The target was a TetR/AcrR family transcriptional regulator from Bacillota.

Target sequence: MRYLMNQTEKSKITHNELLKAAHSLFIEQGFNHTTITDIVTRAGYSTGIFYKHYKTKTDILVELWTNYIESSCLKSIVRIQETNATLEETLSSILISVKKFRDNPIYKYYAEALIENDINDSTPPATRAFQKTLVYILRKENPSASEIRLNTYASAIHSIINAVAESNYSNLDYDFDETTTLEILISIVKEI

Starting binder sequence: DIEDFIESDPGNAADALLELMDELADARRRGDRRRVRRVKFLLFRLLLFMFRRLRDIARRGDDDDGDDEEIESLYRFFKNFNVRFQVVEALSPD

Co-folded model of the target and the binder:
């Protein structure tokens, strides 16, 4: 038991050190200019150790992004529970967070990796984490709604937030602002 | 018109999504900012139209078997939108 726990603990430490080294290198020199050798050298391990944890550096990238989104989602849920935030305050905070996700330097590398993996039936882990947060909010407002209805509305709200986060710099007739978006989102949540 | 096209067949929404996402990707690669803005507006109209279908279902109640099939179709639409939109938005010419 002790020997197995120590090996599992050592493996988790190695895994996290590979993640931290990769994250730093992606920021410092970019994803394309970072090799597996760079990562293991920075972390203090061999290439053989890398392949025990990952098949490719893209797998690290996906995990980095997933961890970032999951952390943001946990933070939002904790805030909701601690502050009794209104629906308006909650949705406003989510819109702000989604805009900030695009400022994270890892975002564009992650988005490019999604292109390479083709669209399929599996929902990416980061997307699942974000949609579970939206389901949590929707269920509080609509306790009797079915799971499929909650998931569908969560996906719809996610789509609107994404479109607005990319479109909020406008001076033409076809644009909309954050205030109008928030009113639309509140209306959607209340009509489930 | 795209809204009329979508209304005639639920599968048309999926086709419209794919077509608009391809158009957005092309516009972004070419740096055509006017076309990017126009296509994003059409995607938003598509989203609002699909959301109105959800609201119509909610107002009717849950006793129609067709509602489950339509809800499942709408879920797949929004899921695909989220994944594809994120991908296309990464294609920025710098």
């Amino acid at each position: 038991m002790r020997y197995l726990m120590n090996q599992t603990e050592k493996s988790k430490i190695t895994h996290n050190e590979l993640l931290k080294a990769a994250h730093s290198l992606f920021i410092e020199q970019g994803f394309n200019h970072t090799t597996i050798t760079d990562i293991v050298t920075r972390a203090g391990y061999s290439t053989g150790i890398f392949y025990k944890h990952y098949k490719t550096k893209t797998d690290i990238l996906v995990e980095l992004w997933t961890n970032y989104i999951e952390s943001s989602c946990l933070k939002s849920i904790v805030r909701i529970q601690e502050t009794n935030a209104t629906l308006e305050e909650t949705l406003s905070s989510i819109l702000i967070s989604v805009k900030k996700f695009r400022d994270n330097p890892i975002y564009k590398y992650y988005a490019e990796a999604l292109i390479e993996n083709d669209i399929n039936d599996s929902t990416p882990p980061a997307t699942r984490a974000f949609q579970k947060t939206l389901v949590y909010i929707l269920r509080k407002e609509n306790p009797s709604a079915s799971e499929i209805r909650l998931n569908t509305y969560a996906s719809a709200i996610h789509s609107i937030i994404n479109a607005v986060a990319e479109s909020n710099y406008s001076n033409l007739d076809y644009d909309f602002d954050e205030t109008t978006t928030l009113e639309i989102l509140i209306s959607i949540v209340k009509e489930i | 018109d795209i809204e009329d096209f979508i209304e005639s067949d639920p599968g048309n929404a999926a086709d419209a999504l794919l077509e608009l996402m391809d158009e957005l990707a092309d516009a972004r690669r070419r740096g055509d900012r006017r076309r990017v803005r126009r296509v994003k507006f059409l995607l938003f109209r598509l989203l609002l139209f699909m959301f109105r279908r959800l609201r119509d279902i909610a107002r009717r109640g849950d006793d129609d078997d067709g509602d489950d099939e339509e809800i499942e179709s709408l879920y797949r639409f929004f899921k695909n939108f989220n994944v594809r939109f994120q991908v296309v938005e990464a294609l920025s010419p710098d």

All structures and outcomes described here were computed, and no affinity measurement supports any statement about binding.

The first trial took the starting design as its template, with tryptophan in place of Asn80 and asparagine in place of Phe81, and predicted binding was reduced. Both positions lay in the binder's fourth helix, where Asn80 had made no consistent contact with the target and Phe81 had rested against the target's Ser159. The variant could not be positioned reliably on the target. Exchanging an interfacial ring for a small polar amide may have removed useful packing, but the bulky tryptophan could also have been responsible. Neither change was kept.

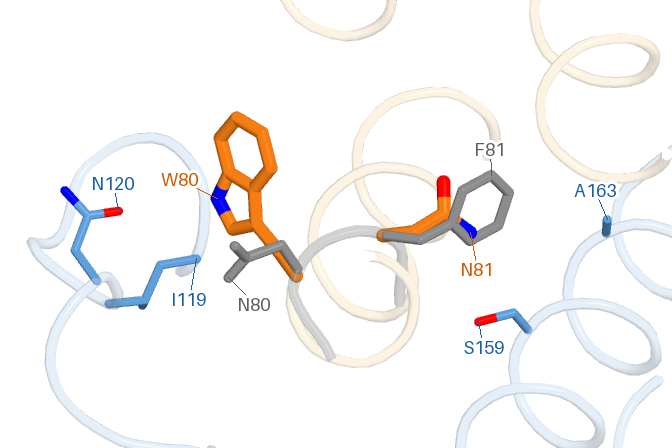
Tryptophan in place of Asn80 and asparagine in place of Phe81, near target Ile119, Asn120, Ser159 and Ala163, with old side chains in gray, new ones in orange and target residues in blue. Each close-up shows one of several predicted models, with close polar atoms joined by dashes; the text counts only contacts that most of the models share.

The second trial put tyrosine in place of Phe44 and proline in place of Leu47, both in the third helix, and the pair came out ahead in the prediction. Phe44 had only grazed the target's Phe176, whereas the tyrosine lay against Glu166, Leu172 and Tyr174 and formed a backbone hydrogen bond with the last. Leu47 had touched the target's Ser159 and Ile160, and the proline retained only Ser159. Elsewhere, binder Lys79 lost a hydrogen bond to the backbone of target Asp121. A ring with a polar tip plausibly suited this mixed polar and nonpolar patch, although its contribution could not be separated from that of proline, which can bend a helix. Both changes entered the template.

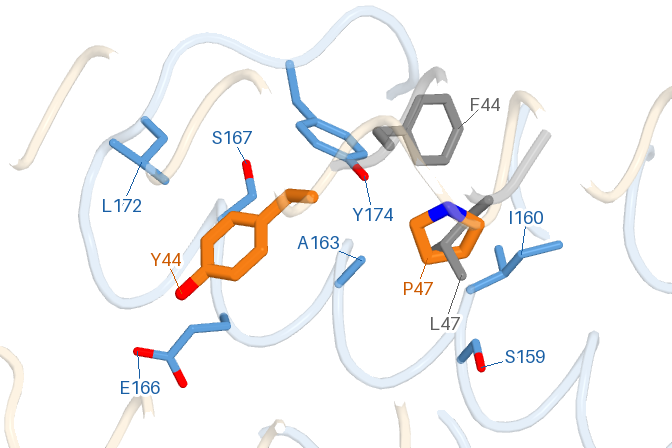
Tyrosine in place of Phe44 and proline in place of Leu47, with target Ser159, Ile160, Ala163, Glu166, Ser167, Leu172 and Tyr174.

With leucine in place of Val83, in the fourth helix, the third trial left predicted binding essentially unchanged. Either side chain met Ile119 and Pro124 in a target loop, so the extra carbon found no new partner. Binder Ile71, Ala90 and Leu91 lost contacts with target Arg149, Ala111 and Ile115, respectively, without evident cost. The site appeared to tolerate both aliphatic residues, and the template retained valine.

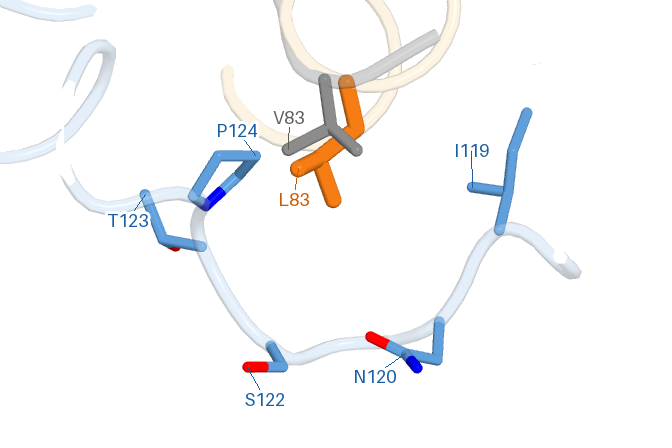
Leucine in place of Val83, beside target Ile119, Asn120, Ser122, Thr123 and Pro124.

The fourth trial combined valine in place of Phe78 with serine in place of Asn82, and the variant ranked far lower. These residues sat one turn apart in the fourth helix. Phe78 had covered the target's Ser155, Ala156 and Ser159, while Asn82 had lain against His158 and hydrogen-bonded to the backbone of Ser155 and to both backbone and side chain of Ser159. No dependable arrangement of the complex emerged for the variant. Small target residues leave room for a large partner, and shortening both side chains probably left a gap and broke polar contacts. The loss could not be apportioned between the changes, and both were discarded.

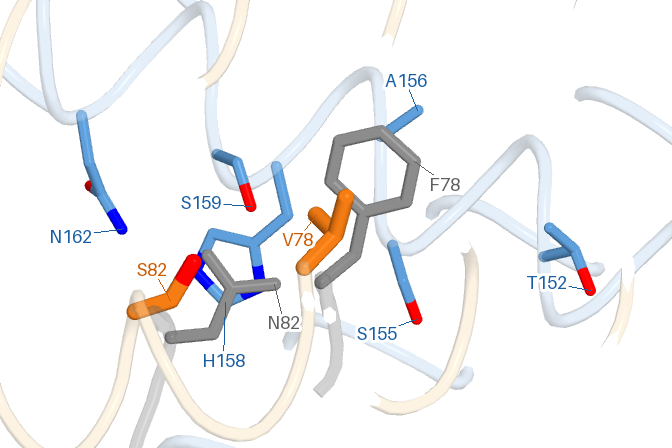
Valine in place of Phe78 and serine in place of Asn82, with the variant overlaid on the earlier design's pose near target Thr152, Ser155, Ala156, His158, Ser159 and Asn162.

In the fifth trial, asparagine in place of Lys79 improved predicted binding. From the fourth helix, the lysine had made only marginal contact with the target's Thr123 and Ser155. The asparagine formed hydrogen bonds to Gln131 and Ser155, suggesting that a short amide, able both to donate and to accept, matched these neutral polar groups better than a long cation. Binder Tyr44, Pro47 and Phe51 also gained contacts with target Ser167, Ile160 and Tyr153, respectively, while Ala58, Ile71 and Tyr75 of the binder gave up some packing. Asn79 was carried forward.

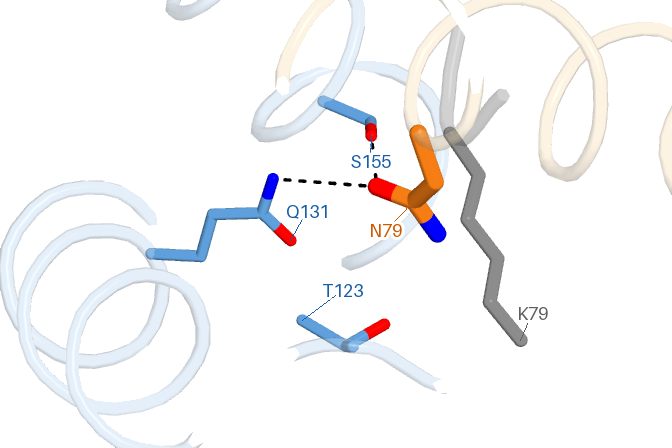
Asparagine in place of Lys79, with target Thr123, Gln131 and Ser155.

Aspartate in place of Asn82 and phenylalanine in place of Leu91 made up the sixth trial, and the predicted effect was strongly negative. In the template, Asn82 had hydrogen-bonded to the target's His158, Ser159 and Asn162, and Leu91, at the end of the same helix, had nestled against Ala111, Glu112 and Ile115. The variant's placement was too uncertain for contacts to be assigned. Aspartate has nearly the shape of asparagine, but its side chain cannot donate hydrogen bonds and its charge is costly to bury. That interpretation agreed with the fourth trial, though Asn82 had again been replaced alongside another residue, and crowding by the phenylalanine remained possible. The template was left as it stood.

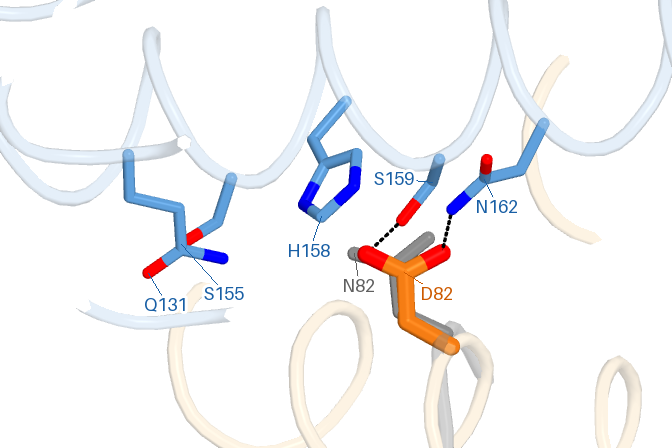
Aspartate in place of Asn82, among target Gln131, Ser155, His158, Ser159 and Asn162.

The seventh trial introduced arginine in place of Phe41, in the third helix, and the ranking scarcely moved. Both side chains merely brushed the target's Asp173, so the added positive charge yielded no salt bridge. Nearby, binder Arg37 gained a hydrogen bond to the backbone of target Asn171, and binder Arg45 reached target Asp175. These additions brought no net advantage, and Phe41 remained.

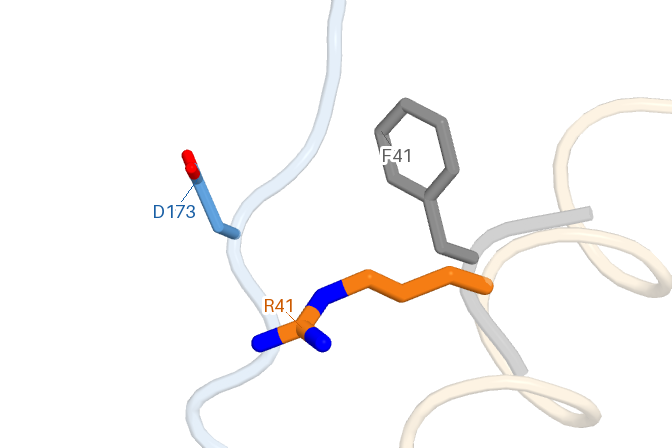
Arginine in place of Phe41, near target Asp173.

The eighth trial, with isoleucine in place of Leu54 and valine in place of Phe85, was inferior by the score. Position 54, in the third helix, still met the target's Thr152 and Tyr153, and position 85, in the fourth, still met Asn162 and Glu166. However, the salt bridge from binder Arg59 to target Glu191 disappeared, as did the hydrogen bond from binder Asn82 to target His158. Binder Glu89 shifted from target Glu166 to Tyr169 and Ser170. Both new residues were β-branched and less favorable in helices, and valine offered less surface than phenylalanine, so the fit may have loosened even with the same neighbors. Neither change was isolated or adopted.

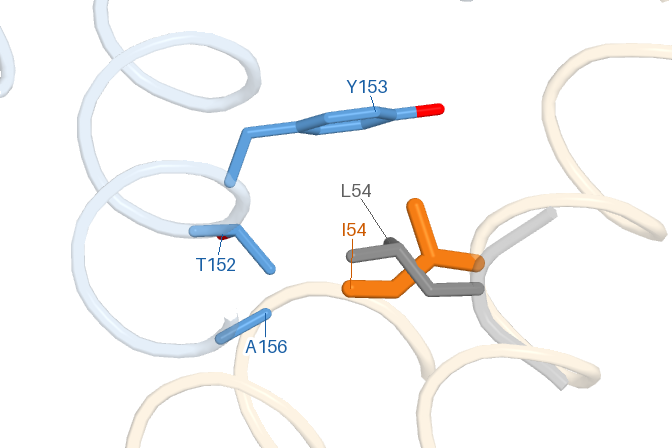
Isoleucine in place of Leu54, against target Thr152, Tyr153 and Ala156.

For arginine in place of Ser92, the ninth trial, the predicted effect was positive. The serine, in the loop after the fourth helix, had had no lasting partner on the target. Arginine reached far enough to form a salt bridge with the target's Glu166 and to lie against Tyr169. These gains apparently outweighed its proximity to the like-charged target Arg102 and the loss of contacts from binder Arg37 and Arg55 to target Leu172 and Glu191. Arg92 became part of the template.

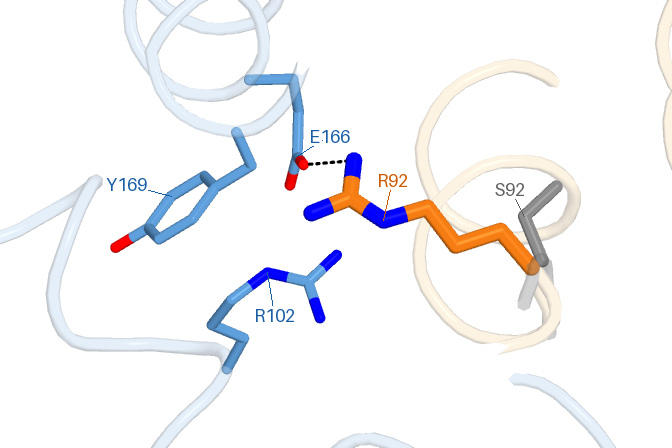
Arginine in place of Ser92, with target Arg102, Glu166 and Tyr169.

In the tenth trial, glutamine in place of Val87 fell far behind in the prediction. The valine, in the fourth helix, had touched the target's Leu114 and Ile115, and glutamine kept only Ile115. Binder Asn79 and Val83 both lost contact with target Ser122, and Asn79 also with Thr123, although binder Asn82, Gln86 and Ala90 gained contacts. In this model the amide lay beside a nonpolar patch without a hydrogen bond to the target, which may have been unfavorable. Valine was retained.

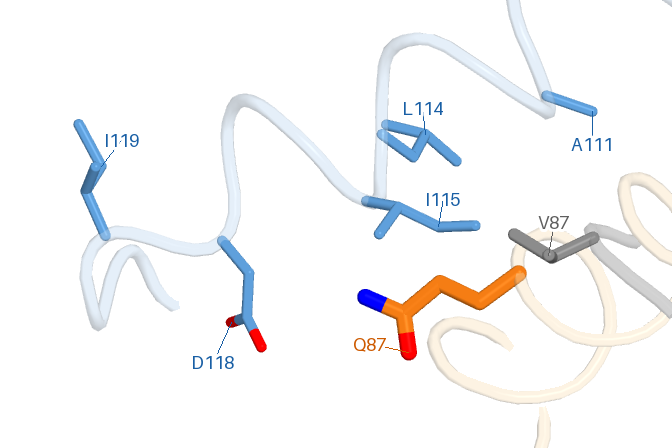
Glutamine in place of Val87, near target Ala111, Leu114, Ile115, Asp118 and Ile119.

Threonine in place of Arg33, in the eleventh trial, made no appreciable difference to predicted binding. Neither residue engaged the target consistently from this part of the third helix, which probably explained why the loss of length and charge mattered so little. The change was not taken up.

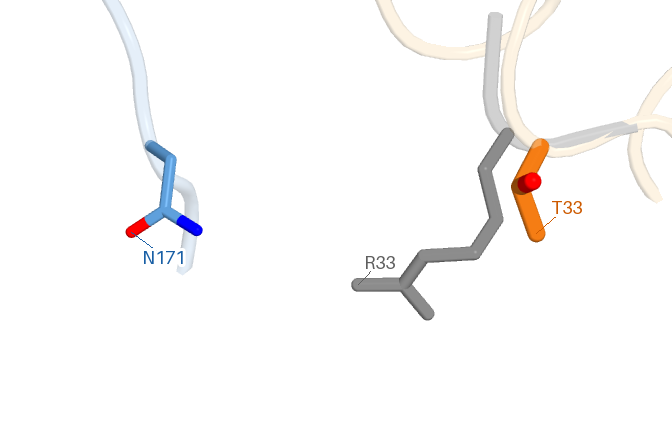
Threonine in place of Arg33, shown with target Asn171.

The twelfth trial placed leucine in place of Tyr75 and ranked much lower. The tyrosine, in the fourth helix, had spanned the target's Asn151, Thr152 and Ser155, of which leucine reached only Thr152. Binder Asn79 and Val83 again lost contacts in the target loop around Ser122. A hydrogen bond from Asn79 to target Ser155 and added packing by binder Arg55 and Leu91 did not compensate. This shallow-reaching aliphatic side chain seemed a poor substitute for a broad ring with a hydroxyl on so polar a surface, and Tyr75 stayed.

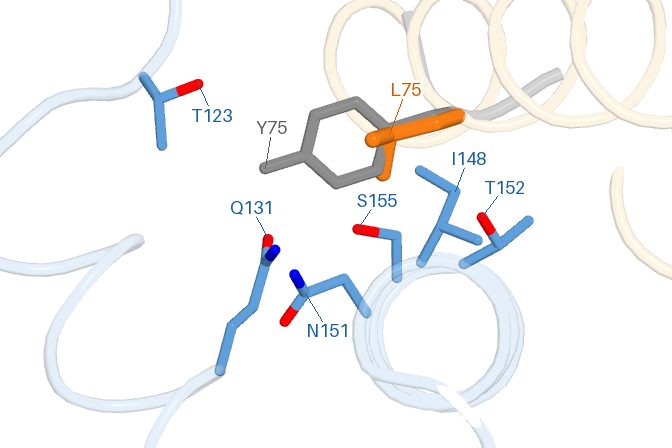
Leucine in place of Tyr75, with target Thr123, Gln131, Ile148, Asn151, Thr152 and Ser155.

With glutamate in place of Leu54 and tyrosine in place of Phe85, the thirteenth trial sharply reduced predicted binding. Leu54 had contacted the target's Thr152 and Tyr153, and Phe85 its Asn162, Ala163 and Glu166, but no credible bound structure was obtained for the variant. A carboxylate may have been ill suited to the packed site at 54, or the added hydroxyl at 85 may have lacked room. As in the eighth trial, the two positions changed together, so neither could be singled out. Both changes were rejected.

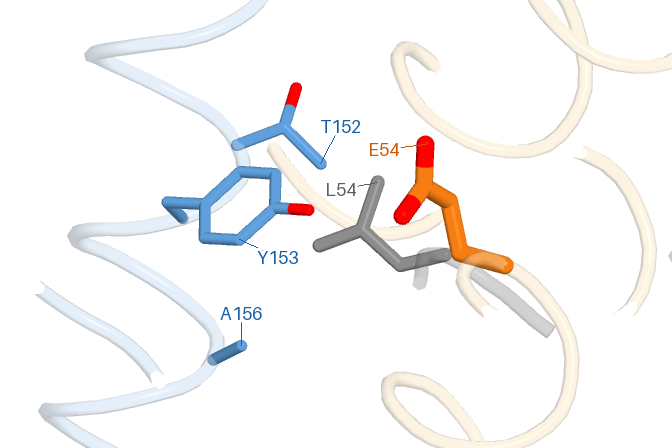
Glutamate in place of Leu54, with the variant overlaid on the earlier design's pose beside target Thr152, Tyr153 and Ala156.

The fourteenth trial paired phenylalanine in place of Met21 with glutamine in place of Val87, and came out about level with the template. Position 21, in the second helix, had no regular target contact before or after. This time the glutamine preserved both of valine's contacts, with target Leu114 and Ile115, and added a hydrogen bond to the Leu114 backbone. Binder Arg28 and Lys40 gained salt bridges to target Glu166, while binder Tyr44, Phe85 and Gln86 lost some packing. Comparison with the tenth trial suggested that Phe21 indirectly offset the cost of glutamine, perhaps through a fit that satisfied the amide, but the contacts did not reveal how. Neither change was carried forward.

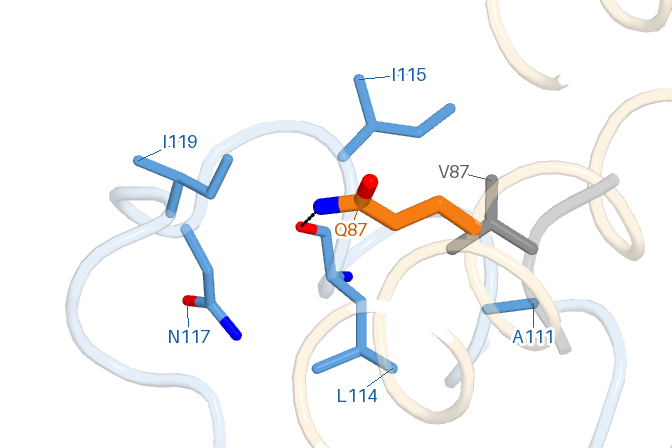
Glutamine in place of Val87, near target Ala111, Leu114, Ile115, Asn117 and Ile119.

In the fifteenth trial, leucine in place of Phe41 ranked lower. In the current template Phe41 lay against the target's Tyr174, and leucine touched both that residue and Leu172. Binder Asn82 gained a hydrogen bond to the backbone of target Ser155, but binder Phe85, Ala90 and Leu91 lost contacts with target Ala163, Tyr107 and Glu112, respectively. Since arginine had been tolerated here on an earlier template, a strict need for an aromatic ring was unlikely. The distant losses may have mattered, as the local contacts did not account for the result. Phe41 was kept.

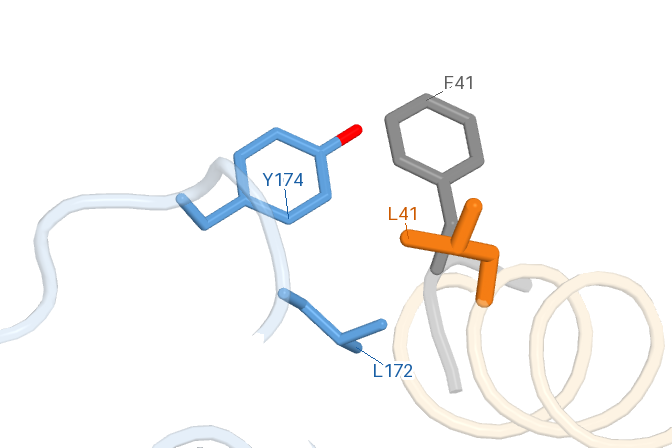
Leucine in place of Phe41, beside target Leu172 and Tyr174.

The best design overall was the template established in the ninth trial, carrying Tyr44, Pro47, Asn79 and Arg92. It ranked far higher than the starting design, and its interface was predicted with confidence.

Final binder sequence: DIEDFIESDPGNAADALLELMDELADARRRGDRRRVRRVKFLLYRLPLFMFRRLRDIARRGDDDDGDDEEIESLYRFFNNFNVRFQVVEALRPD

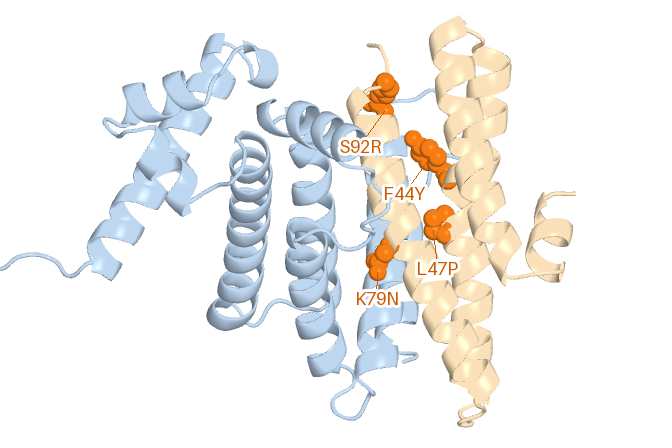
The whole final complex, with the target in pale blue, the binder in pale orange and the side chains that differ from the start as orange spheres.

Taken together, the predictions favored a binder whose third and fourth helices covered the target helix running through Thr152 to Glu166. On the binder, Tyr75 had the clearest support as a large ring spanning a polar surface. Phe78, Phe81 and Phe85 supplied further aromatic packing, Leu54 a nonpolar contact, and Asn82 a neutral hydrogen-bonding amide at target His158, Ser159 and Asn162, although these were only ever changed in pairs. Around that core, the predictions favored a short amide at binder position 79 near target Gln131, a long cation at 92 reaching target Glu166, and tyrosine at 44 together with proline at 47. Valine or leucine served at 83, and valine was the safer choice at 87, where glutamine was tolerated only alongside Phe21. The changes to avoid were leucine at 75 or 41, glutamine alone at 87, and paired changes that shrank the core rings or put carboxylates at 54 or 82.